The starting design was an 80-residue minibinder that laid three helices against a BLUF domain-containing protein from Sphingomonas.

Target sequence: MQFKSLTYTSLAALDLSDEQLRSVHDDAQSLNGIDGISGLLLFNGTHFLQWIEGPPEAVDDLVERLRRDPRHSAFEIRDERMSDERIFGGWSMKLVRVRSSYHLAHEDVVPQLPAALPDHVRERILGMVEKISEDVEL

Starting binder: SPLEAFRALLQQLFFDAILILARNGKITGENMPEAAEYMERFEEAKTMEELIKLADESYPMMEILDNALDEVIEEKRAAQ

A model of the two together, with the target as the first chain:
């Protein structure tokens, strides 16, 4: 059995309300029971990032609907592959809402790191933040 | 709160790293699903102690994301 897995990014509509976000999540959760779609939906306040997996025709149909969905724009497929198995087969479409979409800046991060955080974790976080904040074309 | 600030920082760090990797064709079954699961687990932590423990547990995933970021940076420099 072959499954299609697909990752896309999109820009959330500027006026997306909390009620509309709940509707997006509810719509996504219903897909597993009807079309055999599973995956993960991430939202950070401005961007959606979603992993979709399922039967190839069902995934293709969902993509067509997503391209026309007015709750987001700038839909771009980032990865698309065939696989013998699902990664999220035990899940419906799970929504993970990430808090604020602020640009990470080293000076804002340092005071937010707790004193009890192990040094190797602290150093890794700061190194990653520096890479992300210094390269506007990433 | 300090807890909410650290939670948001961790989630934002993972999300921004994944977004950069997605833009540059570096998403794999190894990096995206596990990183997304950690962002969910960061949301579920109820105390600073739990969140610090999760951040420490996620260190191998941070290394994977960070190494992939290095690859993106190297490829962009080589193309210039």
């Amino acid at each position: 059995m072959q499954f299609k897995s697909l990752t896309y990014t999109s820009l959330a509509a500027l006026d997306l309300s909390d009620e509309q976000l709940r509707s997006v999540h509810d719509d996504a959760q219903s897909l597993n029971g009807i079309d055999g779609i599973s995956g993960l939906l991430l939202f950070n306040g401005t961007h959606f990032l979603q992993w979709i997996e399922g039967p190839p025709e069902a995934v293709d149909d969902l993509v067509e609907r997503l391209r026309r969905d007015p709750r987001h724009s700038a839909f771009e497929i980032r990865d698309e592959r065939m696989s013998d198995e699902r990664i999220f087969g035990g899940w419906s479409m799970k929504l993970v809402r990430v808090r604020s979409s602020y640009h990470l800046a080293h000076e804002d991060v340092v005071p937010q790191l707790p004193a009890a955080l192990p040094d190797h974790v602290r150093e890794r976080i700061l190194g990653m933040v520096e890479k992300i904040s210094e390269d506007v074309e990433l | 709160s300090p807890l909410e600030a650290f939670r948001a920082l961790l989630q934002q760090l993972f999300f921004d790293a994944i977004l950069i990797l997605a833009r540059n064709g570096k998403i794999t079954g190894e990096n995206m699903p596990e990183a997304a699961e950690y962002m969910e687990r960061f949301e579920e932590a109820k105390t600073m102690e739990e969140l610090i423990k999760l951040a420490d547990e996620s260190y191998p995933m941070m290394e994977i994301l960070d190494n992939a970021l290095d690859e993106v940076i190297e490829e962009k420099r080589a193309a210039q």

The binder's first helix ran through the middle of the interface, with Phe15 among the target's strands and Phe6 and Leu13 against a neighbouring hydrophobic surface. Its second helix covered the strands around target Leu40, while its third followed the target helix bearing Arg124, Met128 and Lys131. All structures here were predicted, and every binding outcome was inferred from them without measurement.

Each candidate was made from the best design so far, called the template. Changes always refer to binder residues.

## Candidate 1: Arg23Gln

Arg23, on the binder's first helix, hydrogen-bonded to the backbone of target Leu138 but sat near another positive charge, target Arg78. Introducing Arg23Gln was predicted to leave binding intact. The glutamine rested against Arg78 without the hydrogen bond, so relief from repulsion may have offset that loss. The template kept arginine.

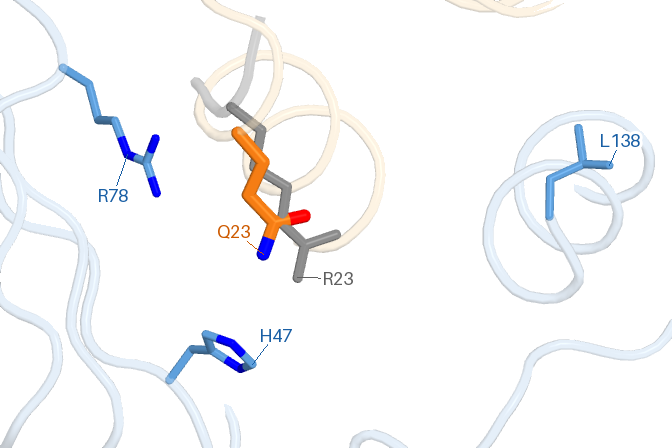
Arg23Gln beside target His47, Arg78 and Leu138, with the old side chain gray, the new one orange and target residues blue. In every panel, a dashed line is a polar contact in that particular model; only those that persist from model to model count as bonds in the text.

## Candidate 2: Phe6Met/Ile52Leu

From the binder's first and third helices, Phe6 and Ile52 shared a target loop: both touched Pro114 and Leu117, with Phe6 also reaching Leu113 and Ile52 reaching Ala116. With both changes in place, modelled binding stayed level. The replacements met the same partners, suggesting that this loop accepted other hydrophobic shapes. Neither was carried forward.

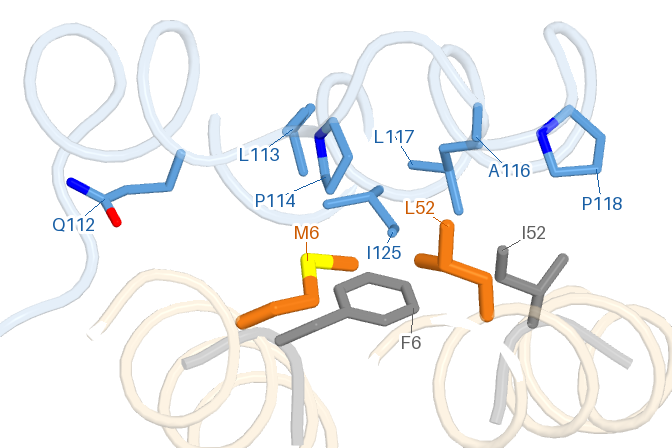
Phe6Met/Ile52Leu near target Leu113, Pro114, Ala116 and Leu117.

## Candidate 3: Asp56Asn

The binder's Asp56, on the third helix, lay against target Pro118 and Val121 and hydrogen-bonded to target His120. Under Asp56Asn, the computed affinity did not appreciably move. Asparagine retained only the Val121 contact, which suggested that neither the charge nor the hydrogen bond was essential. The template stayed as it was.

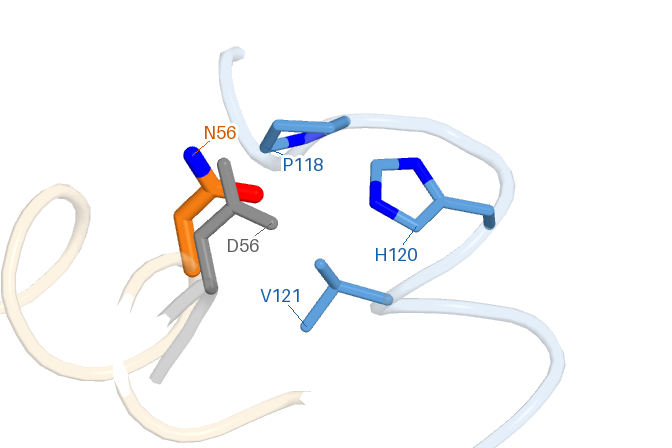
Asp56Asn with target Pro118, His120 and Val121.

## Candidate 4: Leu9Val

Leu9 of the binder's first helix nestled against the target's Val109, Gln112 and Leu113. The Leu9Val form was predicted to grip the target about as tightly. The shorter valine no longer reached Leu113, while binder Met39 picked up target Val96. Leucine's full reach seemed dispensable, but the change was not adopted.

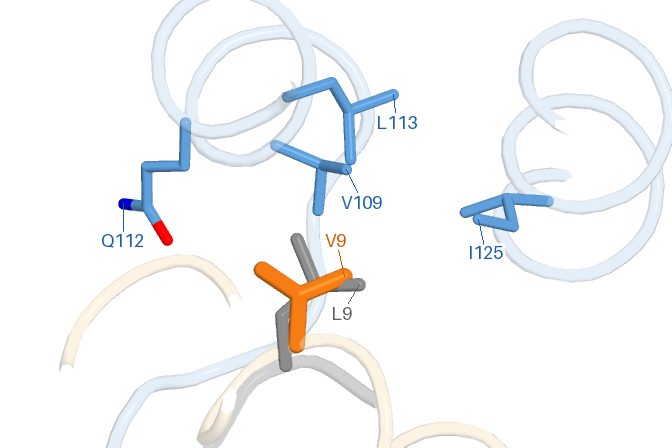
Leu9Val among target Val109, Gln112, Leu113 and Ile125.

## Candidate 5: Leu13Met

One turn along, binder Leu13 touched the target's Leu104, Ile125 and Met128. Introducing Leu13Met left predicted binding much as it was. Methionine traded Leu104 for target Val129, and binder Lys76 traded its packing against target Leu138 for a salt bridge to target Asp135. These exchanges may have balanced out, and leucine stayed.

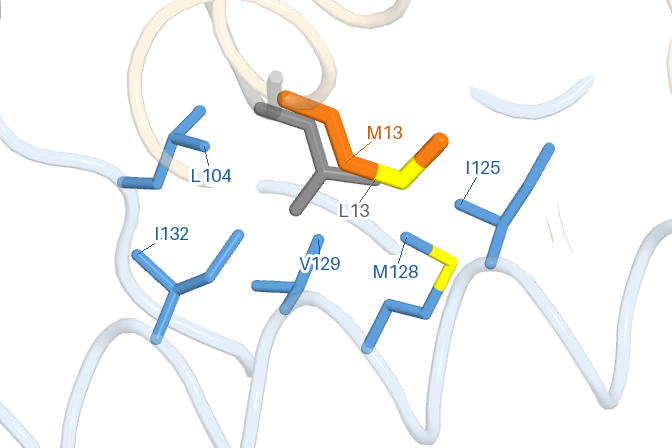
Leu13Met with target Leu104, Ile125, Met128 and Val129.

## Candidate 6: Ile52Glu

This change put a charge where binder Ile52 met the target's Pro114, Ala116 and Leu117. With Ile52Glu in place, expected binding held steady. Glutamate touched only Pro114, and binder Asp56 lost its contacts with target Pro118 and His120. That these losses cost so little hinted that this edge of the interface carried little load. The template kept isoleucine.

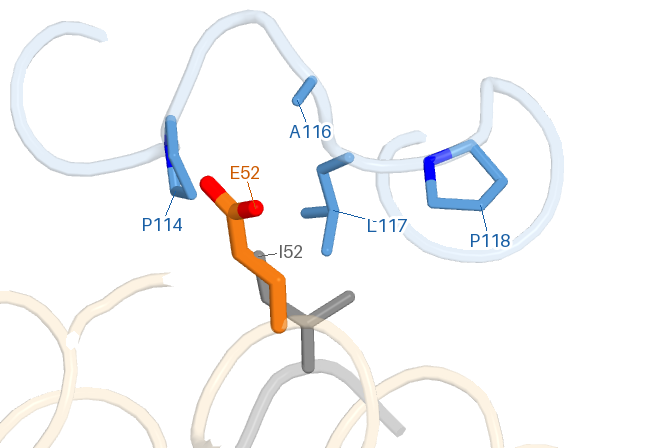
Ile52Glu beside target Pro114, Ala116, Leu117 and Pro118.

## Candidate 7: Phe15Tyr/Asp56Val

Binder Phe15 was surrounded by the target's Leu42, Phe43, Asn44, His47, Leu49 and Val98, while binder Asp56 met target Pro118, His120 and Val121. Under Phe15Tyr/Asp56Val, modelled affinity was essentially unchanged.

Tyrosine let go of Phe43 and His47, and valine touched only Pro118. Other contacts shifted both ways, with binder Ile18 reaching target Leu42 as binder Met39 left it. Keeping an aromatic ring, along with this repacking, may have preserved the fit. Neither change was kept.

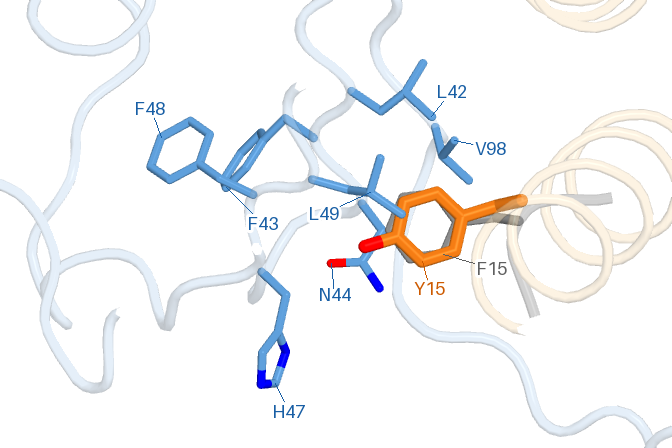
Phe15Tyr among target Leu42, Phe43, Asn44, His47, Leu49 and Val98.

## Candidate 8: Leu9Ala/Tyr59Phe

Binder Leu9 lay against target Val109, Gln112 and Leu113. On the binder's third helix, Tyr59 touched target His120, Val121 and Arg124, hydrogen-bonding to the last. The Leu9Ala/Tyr59Phe form was computed to hold on about as tightly as the template.

Alanine only grazed Gln112, and phenylalanine kept the ring's packing without the hydrogen bond. Apparently neither that bond nor bulk at position 9 was required. The pair was set aside.

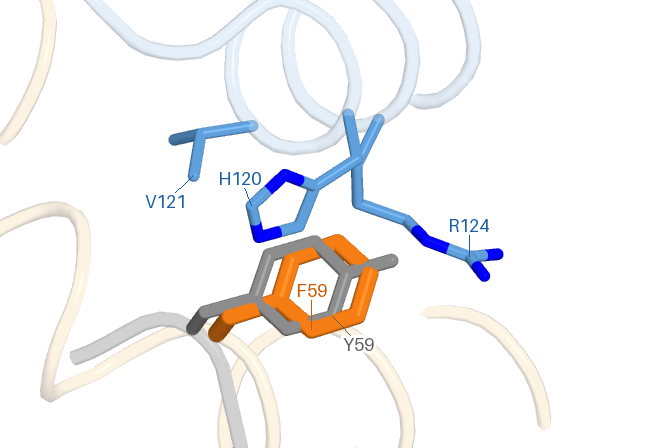
Tyr59Phe with target His120, Val121 and Arg124.

## Candidate 9: Ala36Lys

Ala36, on the binder's second helix, faced Leu40 on a target strand. Introducing Ala36Lys was predicted to lower binding. Lysine still touched Leu40 and also reached target Trp91, but binder Met32 lost target Leu49. A long, charged side chain probably fitted poorly in this close, hydrophobic spot, where it would have to shed water. Alanine stayed.

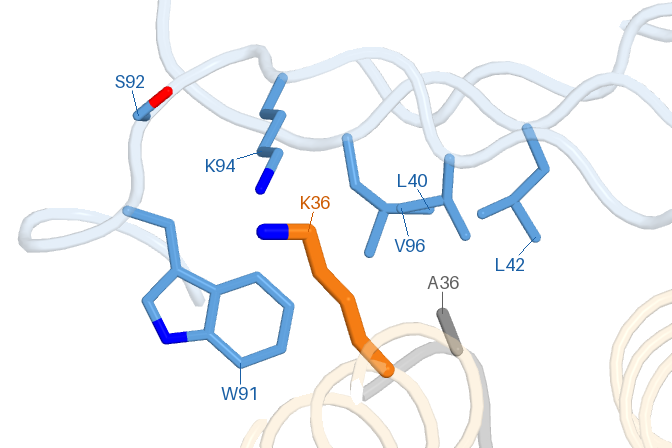
Ala36Lys near target Leu40, Leu42, Trp91 and Lys94.

## Candidate 10: Pro33Met

A turn earlier, binder Pro33 sat against the target's loop residues Ile87 and Phe88. With Pro33Met in place, predicted binding rose. Methionine kept the Phe88 contact while binder Glu30 took over Ile87. Binder Ile18 replaced binder Met39 against target Leu42, and binder Ala22 moved from target Arg78 to Leu49.

A flexible hydrophobic side chain, together with the backbone NH that proline lacks, may have let the helix settle better. This candidate became the template.

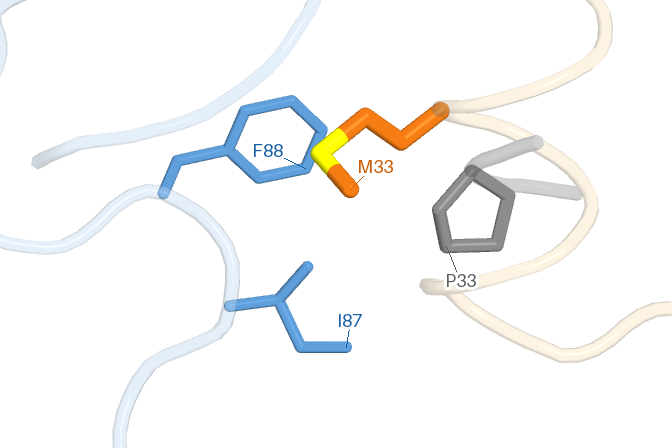
Pro33Met beside target Ile87 and Phe88.

## Candidate 11: Tyr59Asp/Asp66Tyr

On the binder's third helix, Tyr59 touched target His120 and Val121 and hydrogen-bonded to target Arg124. Binder Asp66 lay over target Met128, forming salt bridges to target Arg124 and Lys131. Under Tyr59Asp/Asp66Tyr, the computed affinity moved upward.

Asp59 now supplied a salt bridge to Arg124, while Tyr66 covered the target's Gly127, Met128 and Lys131. Glycine leaves room on a helix surface for a flat ring, so the swap plausibly added packing while preserving a charge pair. Neither change was tried alone, so the credit belonged to the pair, and both entered the template.

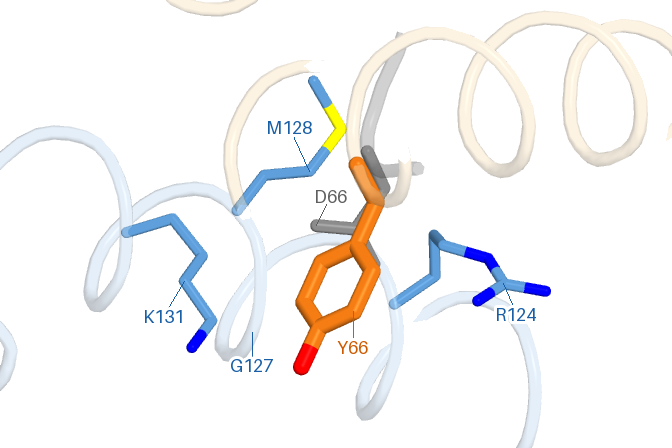
Asp66Tyr with target Arg124, Gly127, Met128 and Lys131.

## Candidate 12: Met39Ile

In the new template, Met39 of the binder's second helix rested on target Val96 and Val98. The Met39Ile form was expected to grip about as tightly. Isoleucine met both valines, although binder Ile18 lost target Leu42. Either hydrophobic side chain seemed able to cover this strand, and methionine was retained.

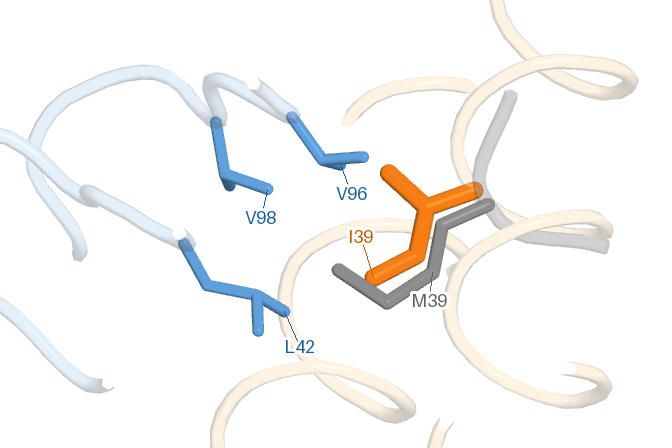
Met39Ile near target Leu42, Val96 and Val98.

## Candidate 13: Gln11Met

Gln11, on the binder's first helix, also touched target Val98. Introducing Gln11Met raised predicted binding. Methionine had the same partner, but its nonpolar side chain probably suited valine better than an amide did. Next door, binder Gln12 switched its hydrogen bond from target Ser101 to the backbone of target Tyr102, which may also have contributed. The change joined the template.

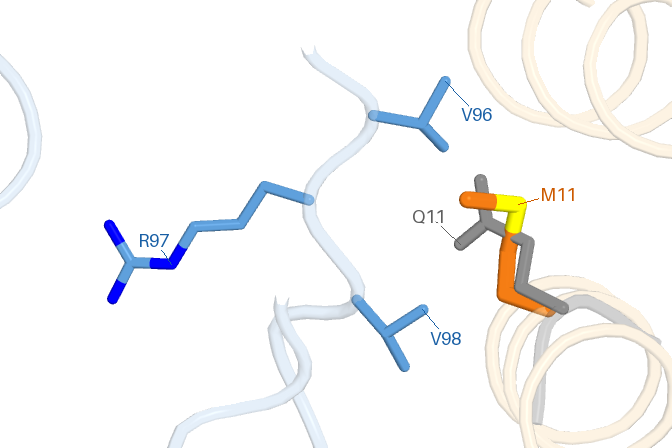
Gln11Met beside target Val96, Arg97 and Val98.

## Candidate 14: Glu63Arg

Glu63, on the binder's third helix, formed a salt bridge with target Arg124. With Glu63Arg in place, modelled binding stayed roughly level. The new arginine still lay against Arg124, now pairing like charges. The contacts did not explain this tolerance, though binder Asp59 may have been partner enough for Arg124. Glutamate stayed.

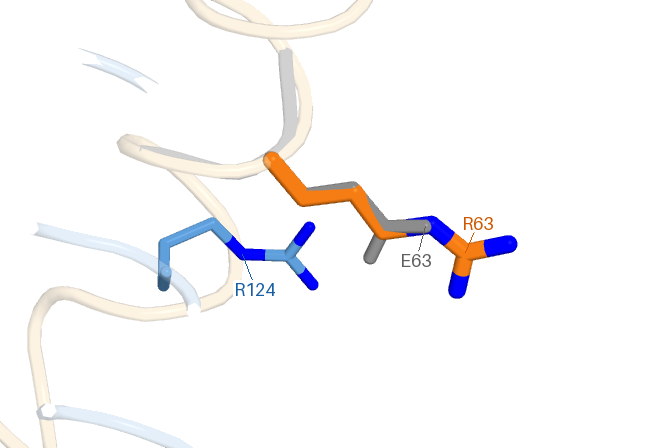
Glu63Arg next to target Arg124.

## Candidate 15: Met32Leu

Met32, on the binder's second helix, by now touched target Leu40 and Leu49. Under Met32Leu, the predicted affinity hardly moved. Leucine kept Leu40 and exchanged Leu49 for target Trp51, while binder Leu19 also lost Leu49. One hydrophobic arrangement apparently served as well as the other, and the template was unchanged.

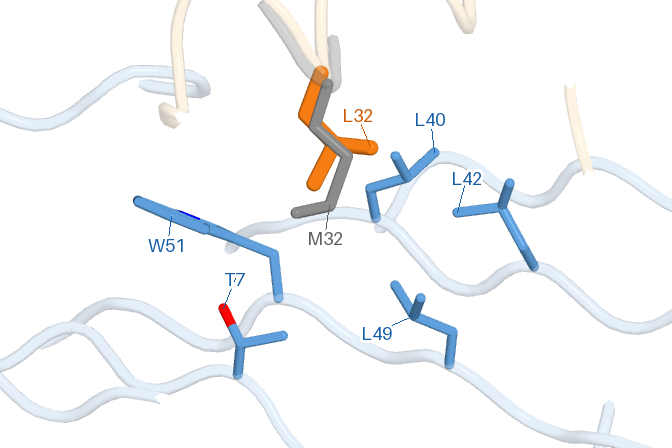
Met32Leu among target Leu40, Leu49 and Trp51.

## Candidate 16: Met33Phe

In the current template, binder Met33 reached the target's Leu40, Phe88 and Trp91. The Met33Phe form was predicted to bind about as tightly. Phenylalanine touched only Phe88, so contact between the aromatic rings may have made up for the narrower coverage. Methionine remained.

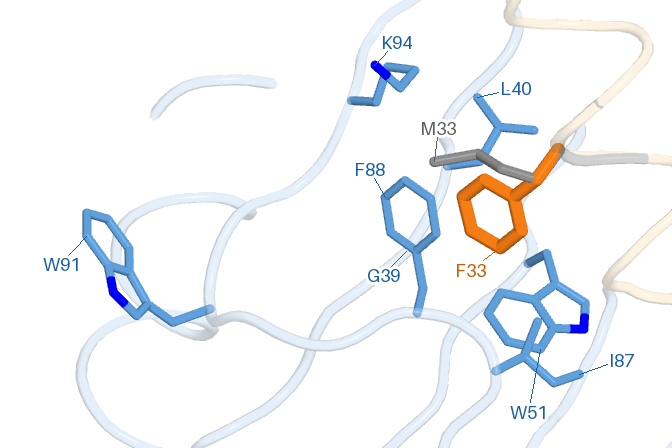
Met33Phe with target Leu40, Ile87, Phe88 and Trp91.

## The final design

The best design was candidate 13, carrying Gln11Met/Pro33Met/Tyr59Asp/Asp66Tyr. It was predicted to bind far better than the start, and its interface was modelled with confidence.

Final binder: SPLEAFRALLMQLFFDAILILARNGKITGENMMEAAEYMERFEEAKTMEELIKLADESDPMMEILYNALDEVIEEKRAAQ

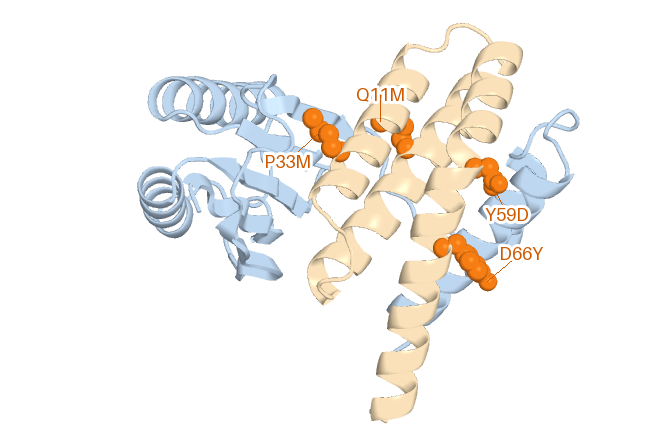
The final complex, with the target pale blue, the binder pale orange and the side chains of Gln11Met/Pro33Met/Tyr59Asp/Asp66Tyr as orange spheres.

## What this target wants

The predictions favored hydrophobic cover over the target's strands and adjoining helix. The binder's first helix supplied the core, with an aromatic ring at position 15 near target Leu42 and sizeable nonpolar side chains at 6 and 13 near target Ile125. Methionine was favored over glutamine at binder position 11, facing target Val98, and over proline at 33, facing target Phe88, where phenylalanine served about equally. Binder positions 32 and 39 also accepted the hydrophobic alternatives tried.

Along the third helix, the predictions favored aspartate at 59 for target Arg124 combined with tyrosine at 66 over target Gly127 and Met128. Binder Glu40 and Asp70 paired with target Lys94 and Lys131 in both the starting and final designs, though their importance went untested.

Binder positions 9, 23, 52, 56 and 63 tolerated the changes tried without predicted gain, so a visible contact was not always a necessary one. The thing to avoid was lysine, and by inference other long, charged side chains, at binder position 36, where the predictions favored a small alanine against target Leu40.